# Designing a minibinder for ribosomal protein uL18

The target is large ribosomal subunit protein uL18 from Streptomyces coelicolor.

Target sequence: MAYGQKILKGDAYKRAAIKRRHIRIRKNLSGTAERPRLVVTRSNRHIVAQVIDDIKGHTLASASTLDTSIRGGEADKSAQAKQVGALVAERAKAAGVEAVVFDRGGNQYAGRIAALADAAREAGLKF

Starting binder sequence: SILEIVKKYYKKYSDKNNNIEDDLDDLEDKLEEGEESEEILEKIKIGKKRKNILDPIVSRLSSFYYSLKDWYERQ

The predicted pose of the binder on its target:
């Protein structure tokens, strides 16, 4: 790398930097059984929320726009994100989870991420 | 109260940001389906500029709002 050409370094560097950022964020956020990690992943078409006990490696609750109760709805994508947030919070509470560490997956707390997180807070999940 | 005022502004800018994001998603879906035009590309460009301005504003307002809310609840 130190001996490489700028063109080769540029392309490989961009892909490596994106991967390093994702790895770094995951390493800095650790969920336990008492305060699991609420992870949010989004694409243009879907948003997924998971509540994970990183110590045991178990998913305690999950919800997404792929869920049949949400997928067939007529709500816009921001409203669907709110539905996912409410649903994952309800499922987390059913599993005995009251508080989480929020993991934005590298995204800002805005848009559909914020819509999901706000709905999860309104449903009683603390973070 | 100050908490209610901050909540009002957070909701206001968050609603704006959500509308822009939904509009962008619809436009980008049209591109992925092959419906490309100069008008669609220009709208996407404008929407992305607006989102880049609003995202950090909403993020800072949410951080301030929830920090303030937590502080009041602990008092």
């Amino acid at each position: 790398m130190a001996y490489g050409q700028k063109i080769l370094k540029g392309d490989a560097y961009k892909r490596a930097a994106i991967k390093r950022r994702h790895i770094r964020i995951r390493k800095n956020l650790s969920g336990t059984a008492e305060r699991p990690r609420l992870v949010v992943t989004r694409s243009n078409r879907h948003i997924v929320a998971q509540v994970i006990d990183d110590i045991k490696g178990h998913t305690l609750a999950s919800a997404s726009t792929l869920d049949t109760s949400i997928r067939g709805g007529e709500a816009d994508k921001s409203a669907q994100a709110k539905q996912v947030g409410a649903l994952v919070a309800e499922r987390a509470k059913a599993a005995g989870v009251e508080a989480v560490v929020f993991d934005r997956g590298g995204n800002q707390y805005a848009g559909r991420i914020a819509a999901l997180a706000d709905a999860a807070r309104e449903a009683g999940l603390k973070f | 109260s100050i908490l209610e005022i901050v909540k009002k502004y957070y909701k206001k800018y968050s609603d704006k940001n959500n509308n822009i994001e939904d509009d962008l998603d619809d436009l980008e879906d049209k591109l992925e389906e092959g419906e490309e035009s100069e008008e669609i590309l220009e709208k996407i460009k404008i929407g992305k500029k607006r989102k880049n301005i609003l995202d950090p504003i909403v993020s800072r307002l949410s951080s301030f709002y929830y920090s303030l809310k937590d502080w009041y609840e602990r008092q």

All structures and effects on binding described here are computed predictions, not laboratory measurements.

Step 1. Q: True or false: Asp29→Ile, in the binder's first helix, raises predicted affinity for the target? A: False; predicted affinity falls sharply. Asp29 forms salt bridges with the target's Arg45 and Lys77, and with isoleucine the model cannot place the binder reliably. Isoleucine has no charge to pair with those residues, which may be a loss this particular sequence cannot absorb. The starting design remains the baseline, the best design so far.

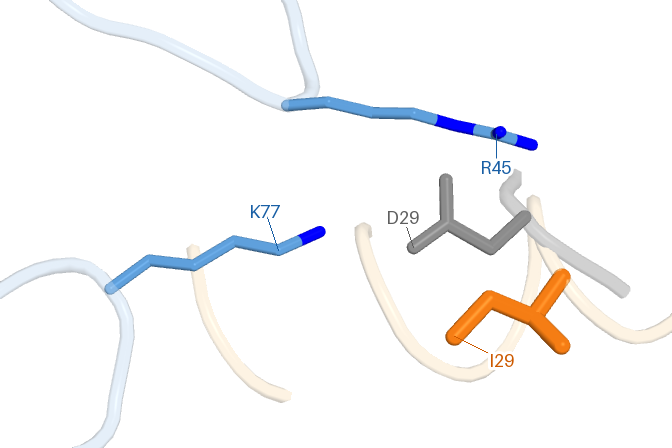
Asp29→Ile overlaid on the earlier pose, with the old side chain gray, the new one orange, and target Arg45 and Lys77 blue. Here and below, any dashes link polar atoms that lie close in one sampled model; a bond that most other predictions lack is treated as absent in the text.

Step 2. Q: Does Ser62→Ala, in the binder's second helix, improve or worsen binding? A: It improves predicted binding. Both side chains rest against the target's Tyr109, so the contact partner is unchanged. Removing the hydroxyl leaves a small nonpolar group, which plausibly suits the aromatic ring better. Ala62 becomes part of the baseline.

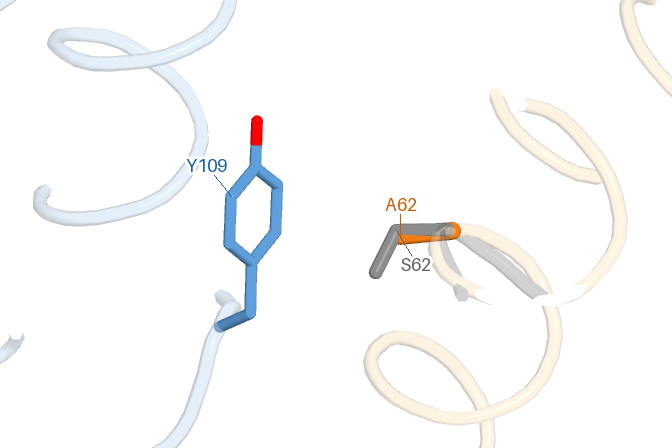
Ser62→Ala beside the target's Tyr109.

Step 3. Q: Up, down, or flat: binding after Ala62→His? A: Far down, in the prediction. Alanine fits against the target's Tyr109, whereas the histidine variant has no dependable docking arrangement. A likely reading is that the bulky, polar ring needs more room than this spot offers. The baseline keeps Ala62.

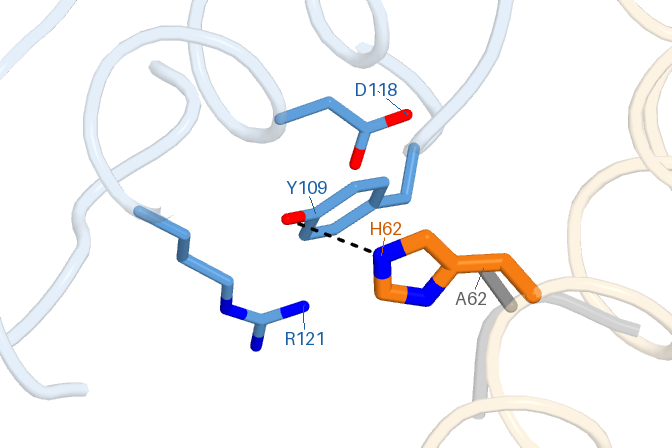
Ala62→His with target Tyr109, Asp118 and Arg121.

Step 4. Q: Is binding lower or higher after Tyr66→Ile, in the binder's second helix? A: It is predicted to be much lower. Tyr66 lies against the target's Tyr109 and Arg121 and hydrogen-bonds to its Asp118. Isoleucine keeps both packing partners but has no hydroxyl for that bond. Elsewhere, the binder's Asp22 loses a hydrogen bond to target Ser78, and both losses may contribute. Tyr66 stays.

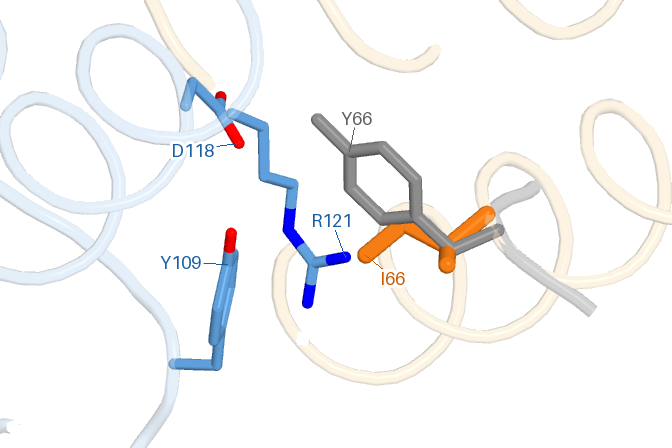
Tyr66→Ile among target Tyr109, Asp118 and Arg121.

Step 5. Q: True or false: Ser59→Leu, in the binder's second helix, boosts affinity? A: False; computed affinity drops steeply. Ser59 sits against the target's Gln108 and Tyr109, in a loop. With leucine the binder's placement becomes uncertain, suggesting that a larger, branched hydrocarbon fits poorly so close to this loop. Ser59 is retained.

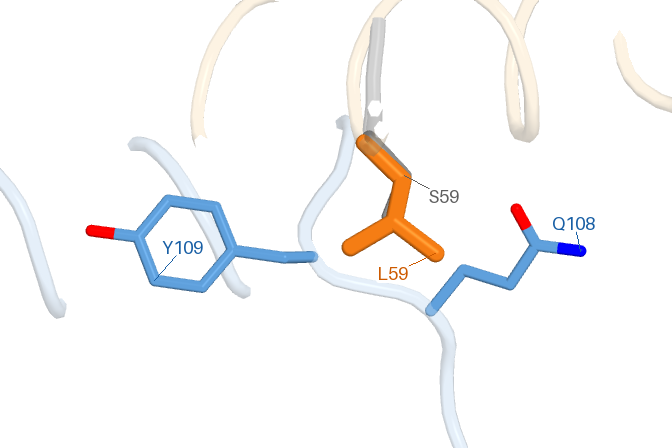
Ser59→Leu overlaid on the earlier pose, near target Gln108 and Tyr109.

Step 6. Q: Can you tell whether Ser59→Gln improves or worsens binding? A: It worsens modelled binding. Glutamine preserves serine's contacts with the target's Gln108 and Tyr109 and adds a hydrogen bond to the Tyr109 backbone. The contacts alone do not explain the decline, though fitting and ordering a longer side chain may cost more than the bond returns. The baseline stands.

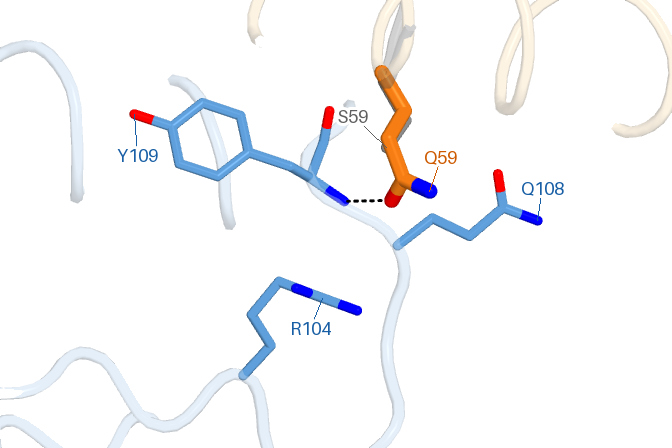
Ser59→Gln with target Arg104, Gln108 and Tyr109.

Step 7. Q: Does binding go up, go down, or stay flat after Glu21→Gln, in the binder's first helix? A: Predicted binding goes down a long way. Glu21 forms a salt bridge with the target's Arg42, lies against that residue and Gly111, and hydrogen-bonds to the backbone of target Arg112. Glutamine has nearly the same shape but no charge, and yields no convincing complex. This points to a need for negative charge here, and Glu21 stays.

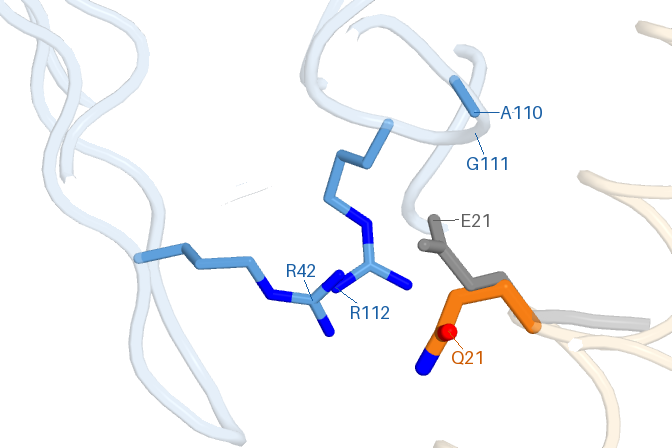
Glu21→Gln overlaid on the earlier pose, with target Arg42, Ala110, Gly111 and Arg112.

Step 8. Q: Is binding lower or higher after Glu21→Asp? A: Much lower, by prediction. Aspartate keeps the charge and the hydrogen bond to the target's Arg112 backbone, but loses the salt bridge to Arg42 and the packing against Arg42 and Gly111. New links from binder Lys11 to target Glu122 and from binder Asn18 to target Ser78 do not compensate. Glutamate's reach appears to matter along with its charge, and the baseline keeps it.

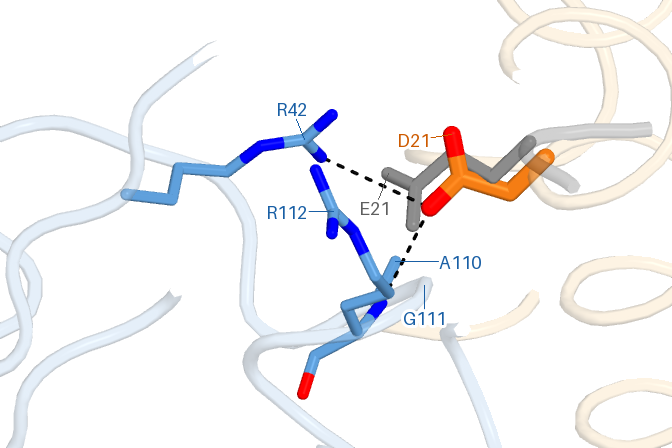
Glu21→Asp with target Arg42, Ala110, Gly111 and Arg112.

Step 9. Q: True or false: Tyr66→Leu strengthens the binder's hold on the target? A: False; predicted affinity goes down. Leucine still touches the target's Tyr109 and Arg121, and binder Glu21 gains contact with target Arg112, but the hydrogen bond to target Asp118 is gone. The penalty is milder than with isoleucine, yet both results suggest that aliphatic packing cannot replace tyrosine's ring and hydroxyl. Tyr66 remains.

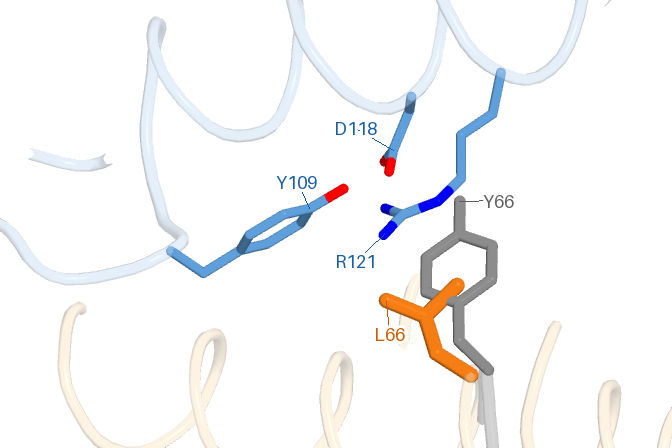
Tyr66→Leu beside target Tyr109, Asp118 and Arg121.

Step 10. Q: Does Glu28→Phe, in the binder's first helix, improve or worsen binding? A: It greatly worsens predicted binding. Glu28 only grazes the target's Asn44, yet the phenylalanine variant cannot be docked with confidence. So faint a contact does not account for the result; perhaps the negative charge helps at a distance on this arginine-rich surface. The change is dropped.

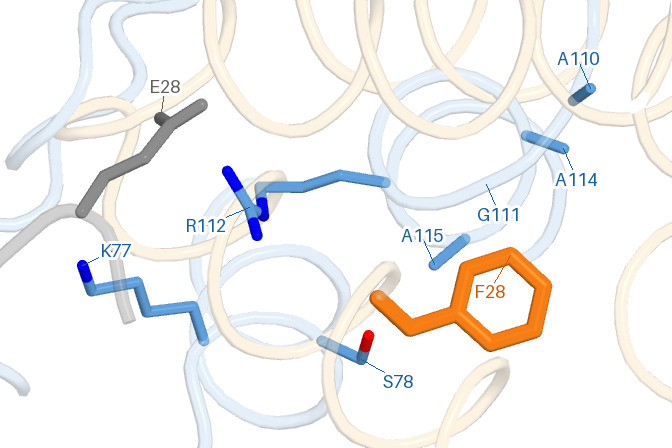
Glu28→Phe overlaid on the earlier pose, with target residues including Lys77, Ser78 and Arg112.

Step 11. Q: Up, down, or flat: binding after Asn18→Leu, in the binder's first helix? A: Up, the model predicts. Asn18 touches the target's Ser78 and Gly111. Leucine keeps both contacts and extends to target Arg112 and Ala115, probably covering this patch better with its nonpolar surface. Binder Asn17 also gains a hydrogen bond to the Gly111 backbone, while binder Asp22 loses one to the Ser78 backbone. Leu18 joins Ala62 in the baseline.

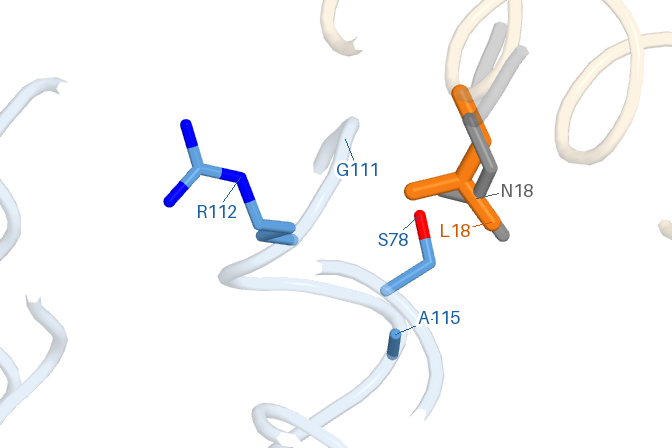
Asn18→Leu among target Ser78, Gly111, Arg112 and Ala115.

Step 12. Q: Is binding lower or higher after Glu28→Lys? A: Computed binding is far lower. Glutamate makes only glancing contact with the target's Asn44, but lysine leaves the binding arrangement in doubt. Direct contacts again explain little. Both replacements at this position remove a negative charge, and lysine may also be repelled by the target's basic residues. Glu28 stays.

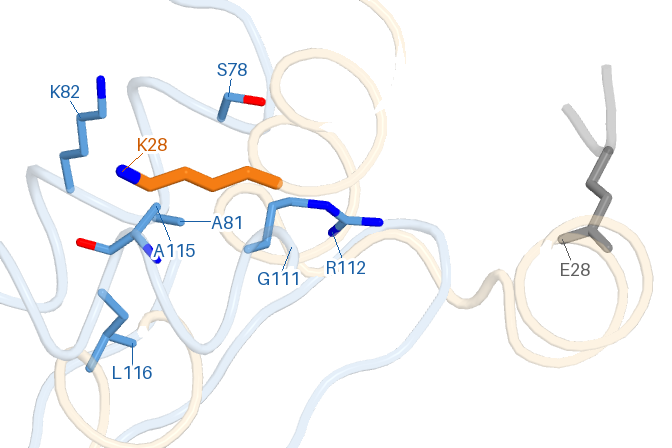
Glu28→Lys overlaid on the earlier pose, with target residues including Ser78, Lys82 and Arg112.

Step 13. Q: True or false: Ser59→Phe increases affinity? A: False; affinity is expected to fall. Serine contacts both Gln108 and Tyr109 of the target, while phenylalanine touches only Tyr109. Bringing two aromatic rings together apparently does not make up for a poorer fit along the loop. The baseline is unchanged.

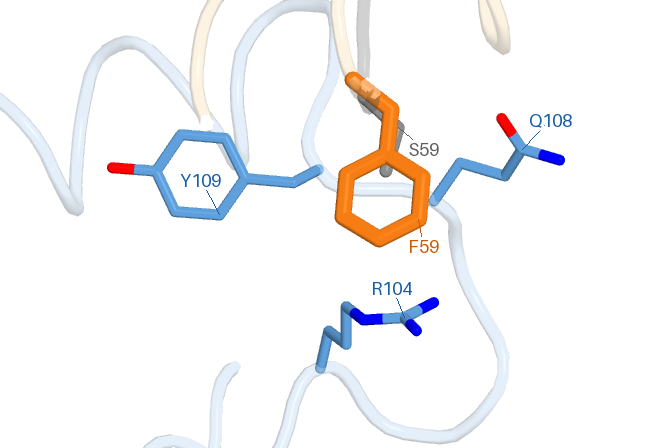
Ser59→Phe with target Arg104, Gln108 and Tyr109.

Step 14. Q: Can you tell whether Leu18→Glu improves or worsens binding? A: It worsens predicted binding severely. Leucine covers the target's Ser78, Gly111, Arg112 and Ala115, and with glutamate no trustworthy complex emerges. Despite the nearby arginine, tucking a carboxylate into this patch probably costs too much in lost contact with water. Leu18 is kept.

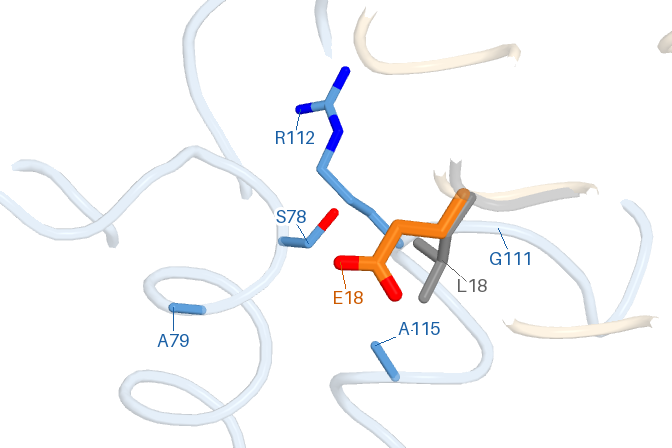
Leu18→Glu overlaid on the earlier pose, with target Ser78, Ala79, Gly111, Arg112 and Ala115.

Step 15. Q: Up, down, or flat: binding after Ser59→Thr? A: About flat, in the prediction. Where serine rests against the target's Gln108 and Tyr109, threonine hydrogen-bonds to Gln108 and the Tyr109 backbone and still touches Tyr109. The loop seems to tolerate another small, hydroxyl-bearing side chain. With no clear gain, the baseline keeps Ser59.

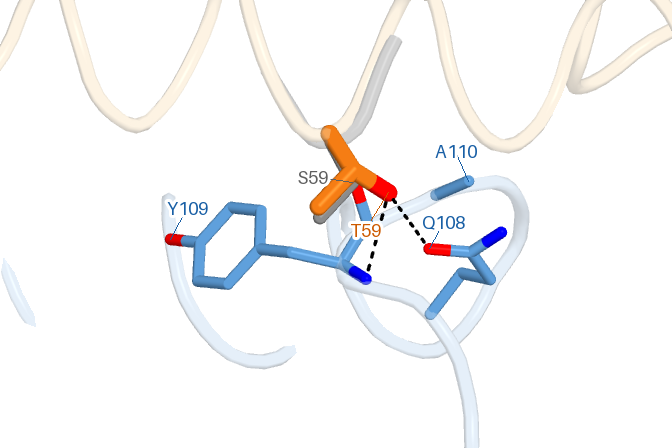
Ser59→Thr beside target Gln108, Tyr109 and Ala110.

Step 16. Q: Is binding lower or higher after Ala62→Asn? A: Modelled binding is much lower. Asparagine retains alanine's contact with the target's Tyr109 and adds a hydrogen bond to its Asp118, but binder Tyr66 no longer lies against Tyr109. The larger side chain may gain its bond by disturbing a neighbour's packing, consistent with the crowding suspected for histidine. Ala62 stays.

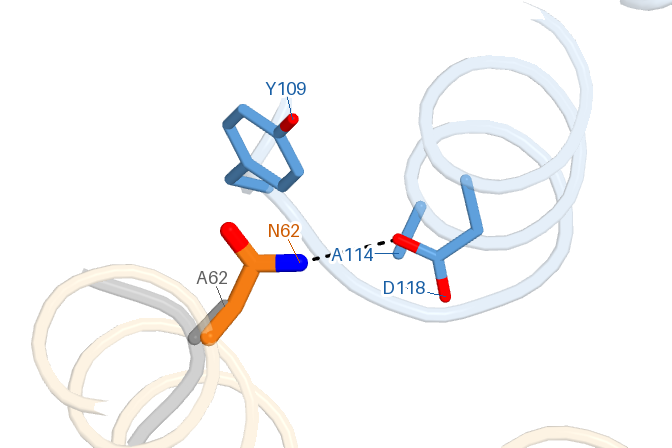
Ala62→Asn with target Tyr109, Ala114 and Asp118.

Step 17. Q: True or false: Arg74→Ser, near the end of the binder's second helix, boosts affinity? A: False; predicted affinity stays about level. Neither side chain makes lasting contact with the target, which probably explains why the differences in size and charge matter so little. The baseline retains Arg74.

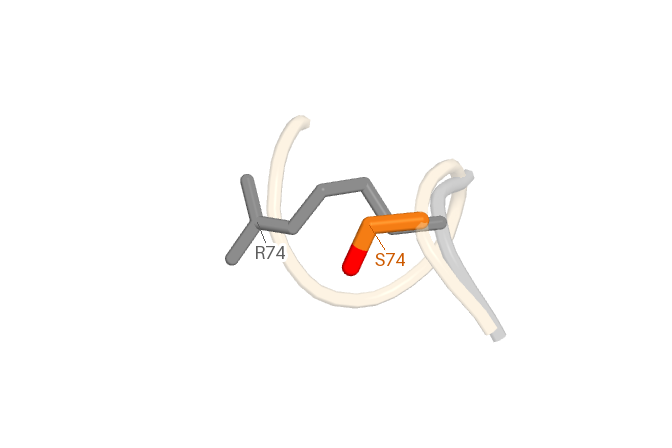
Arg74→Ser, with no target residue near enough to be drawn.

Step 18. Q: Does Asp29→Ile improve or worsen binding on the baseline carrying Leu18 and Ala62? A: It improves predicted binding. Aspartate's salt bridges to the target's Arg45 and Lys77 disappear, but isoleucine keeps the packing against Arg45 and adds contact with Asn44. Binder Glu32 also gains a hydrogen bond to target Asn44. The same change fares very badly in step 1, so Leu18 and Ala62 may secure the binder enough for this trade to pay, though their separate roles are untested. Ile29 is carried forward.

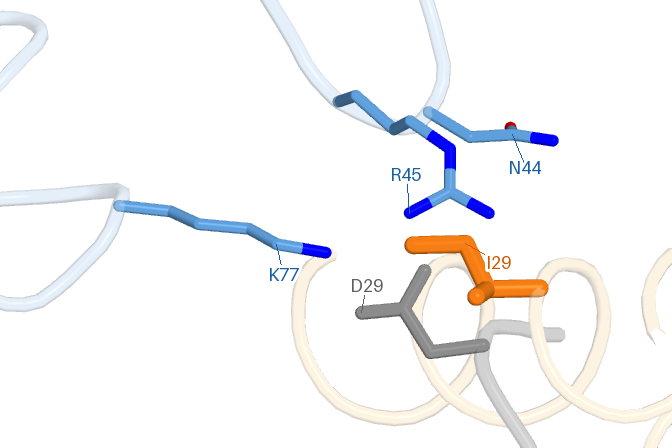
Asp29→Ile with target Asn44, Arg45 and Lys77.

The best design overall combines Asn18→Leu, Asp29→Ile and Ser62→Ala. It is predicted to bind far better than the starting design, and its interface is modelled with confidence.

Final binder sequence: SILEIVKKYYKKYSDKNLNIEDDLDDLEIKLEEGEESEEILEKIKIGKKRKNILDPIVSRLASFYYSLKDWYERQ

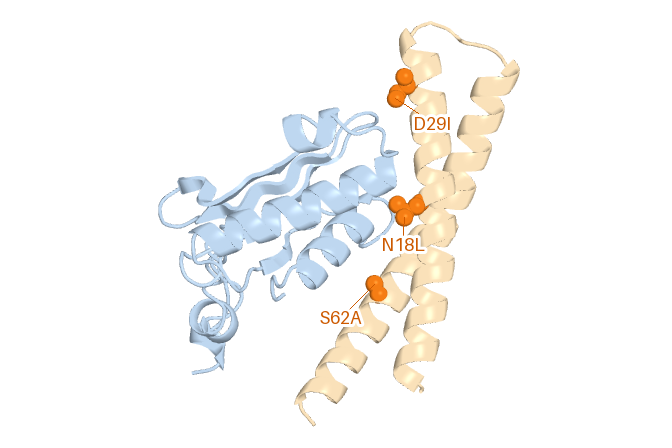
The whole final complex, with the target pale blue, the binder pale orange, and the side chains that differ from the start as orange spheres.

Against this target, the predictions favor an acidic first helix with selected nonpolar contacts. Binder Glu21 and Asp25 pair with target Arg42 and Arg112, binder Asp22 with Arg112, binder Asp26 with target Lys77, and binder Glu32 and Glu33 with target Arg45. Position 21 appears to need both the charge and the length of glutamate, and Glu28 is worth keeping despite its sparse contacts. Leucine suits position 18, over the target's Gly111 and Ala115. Isoleucine at 29 is favored with Leu18 and Ala62 present, but not in the starting sequence.

On the second helix, the predictions favor a close fit around the target's Tyr109: serine or threonine at binder position 59, alanine at 62, and tyrosine at 66, where it also hydrogen-bonds to target Asp118. They argue against larger side chains at 59 and 62, even ones that add a hydrogen bond, and against aliphatic replacements for Tyr66, a negative charge at 18, or giving up glutamate at 21 or 28.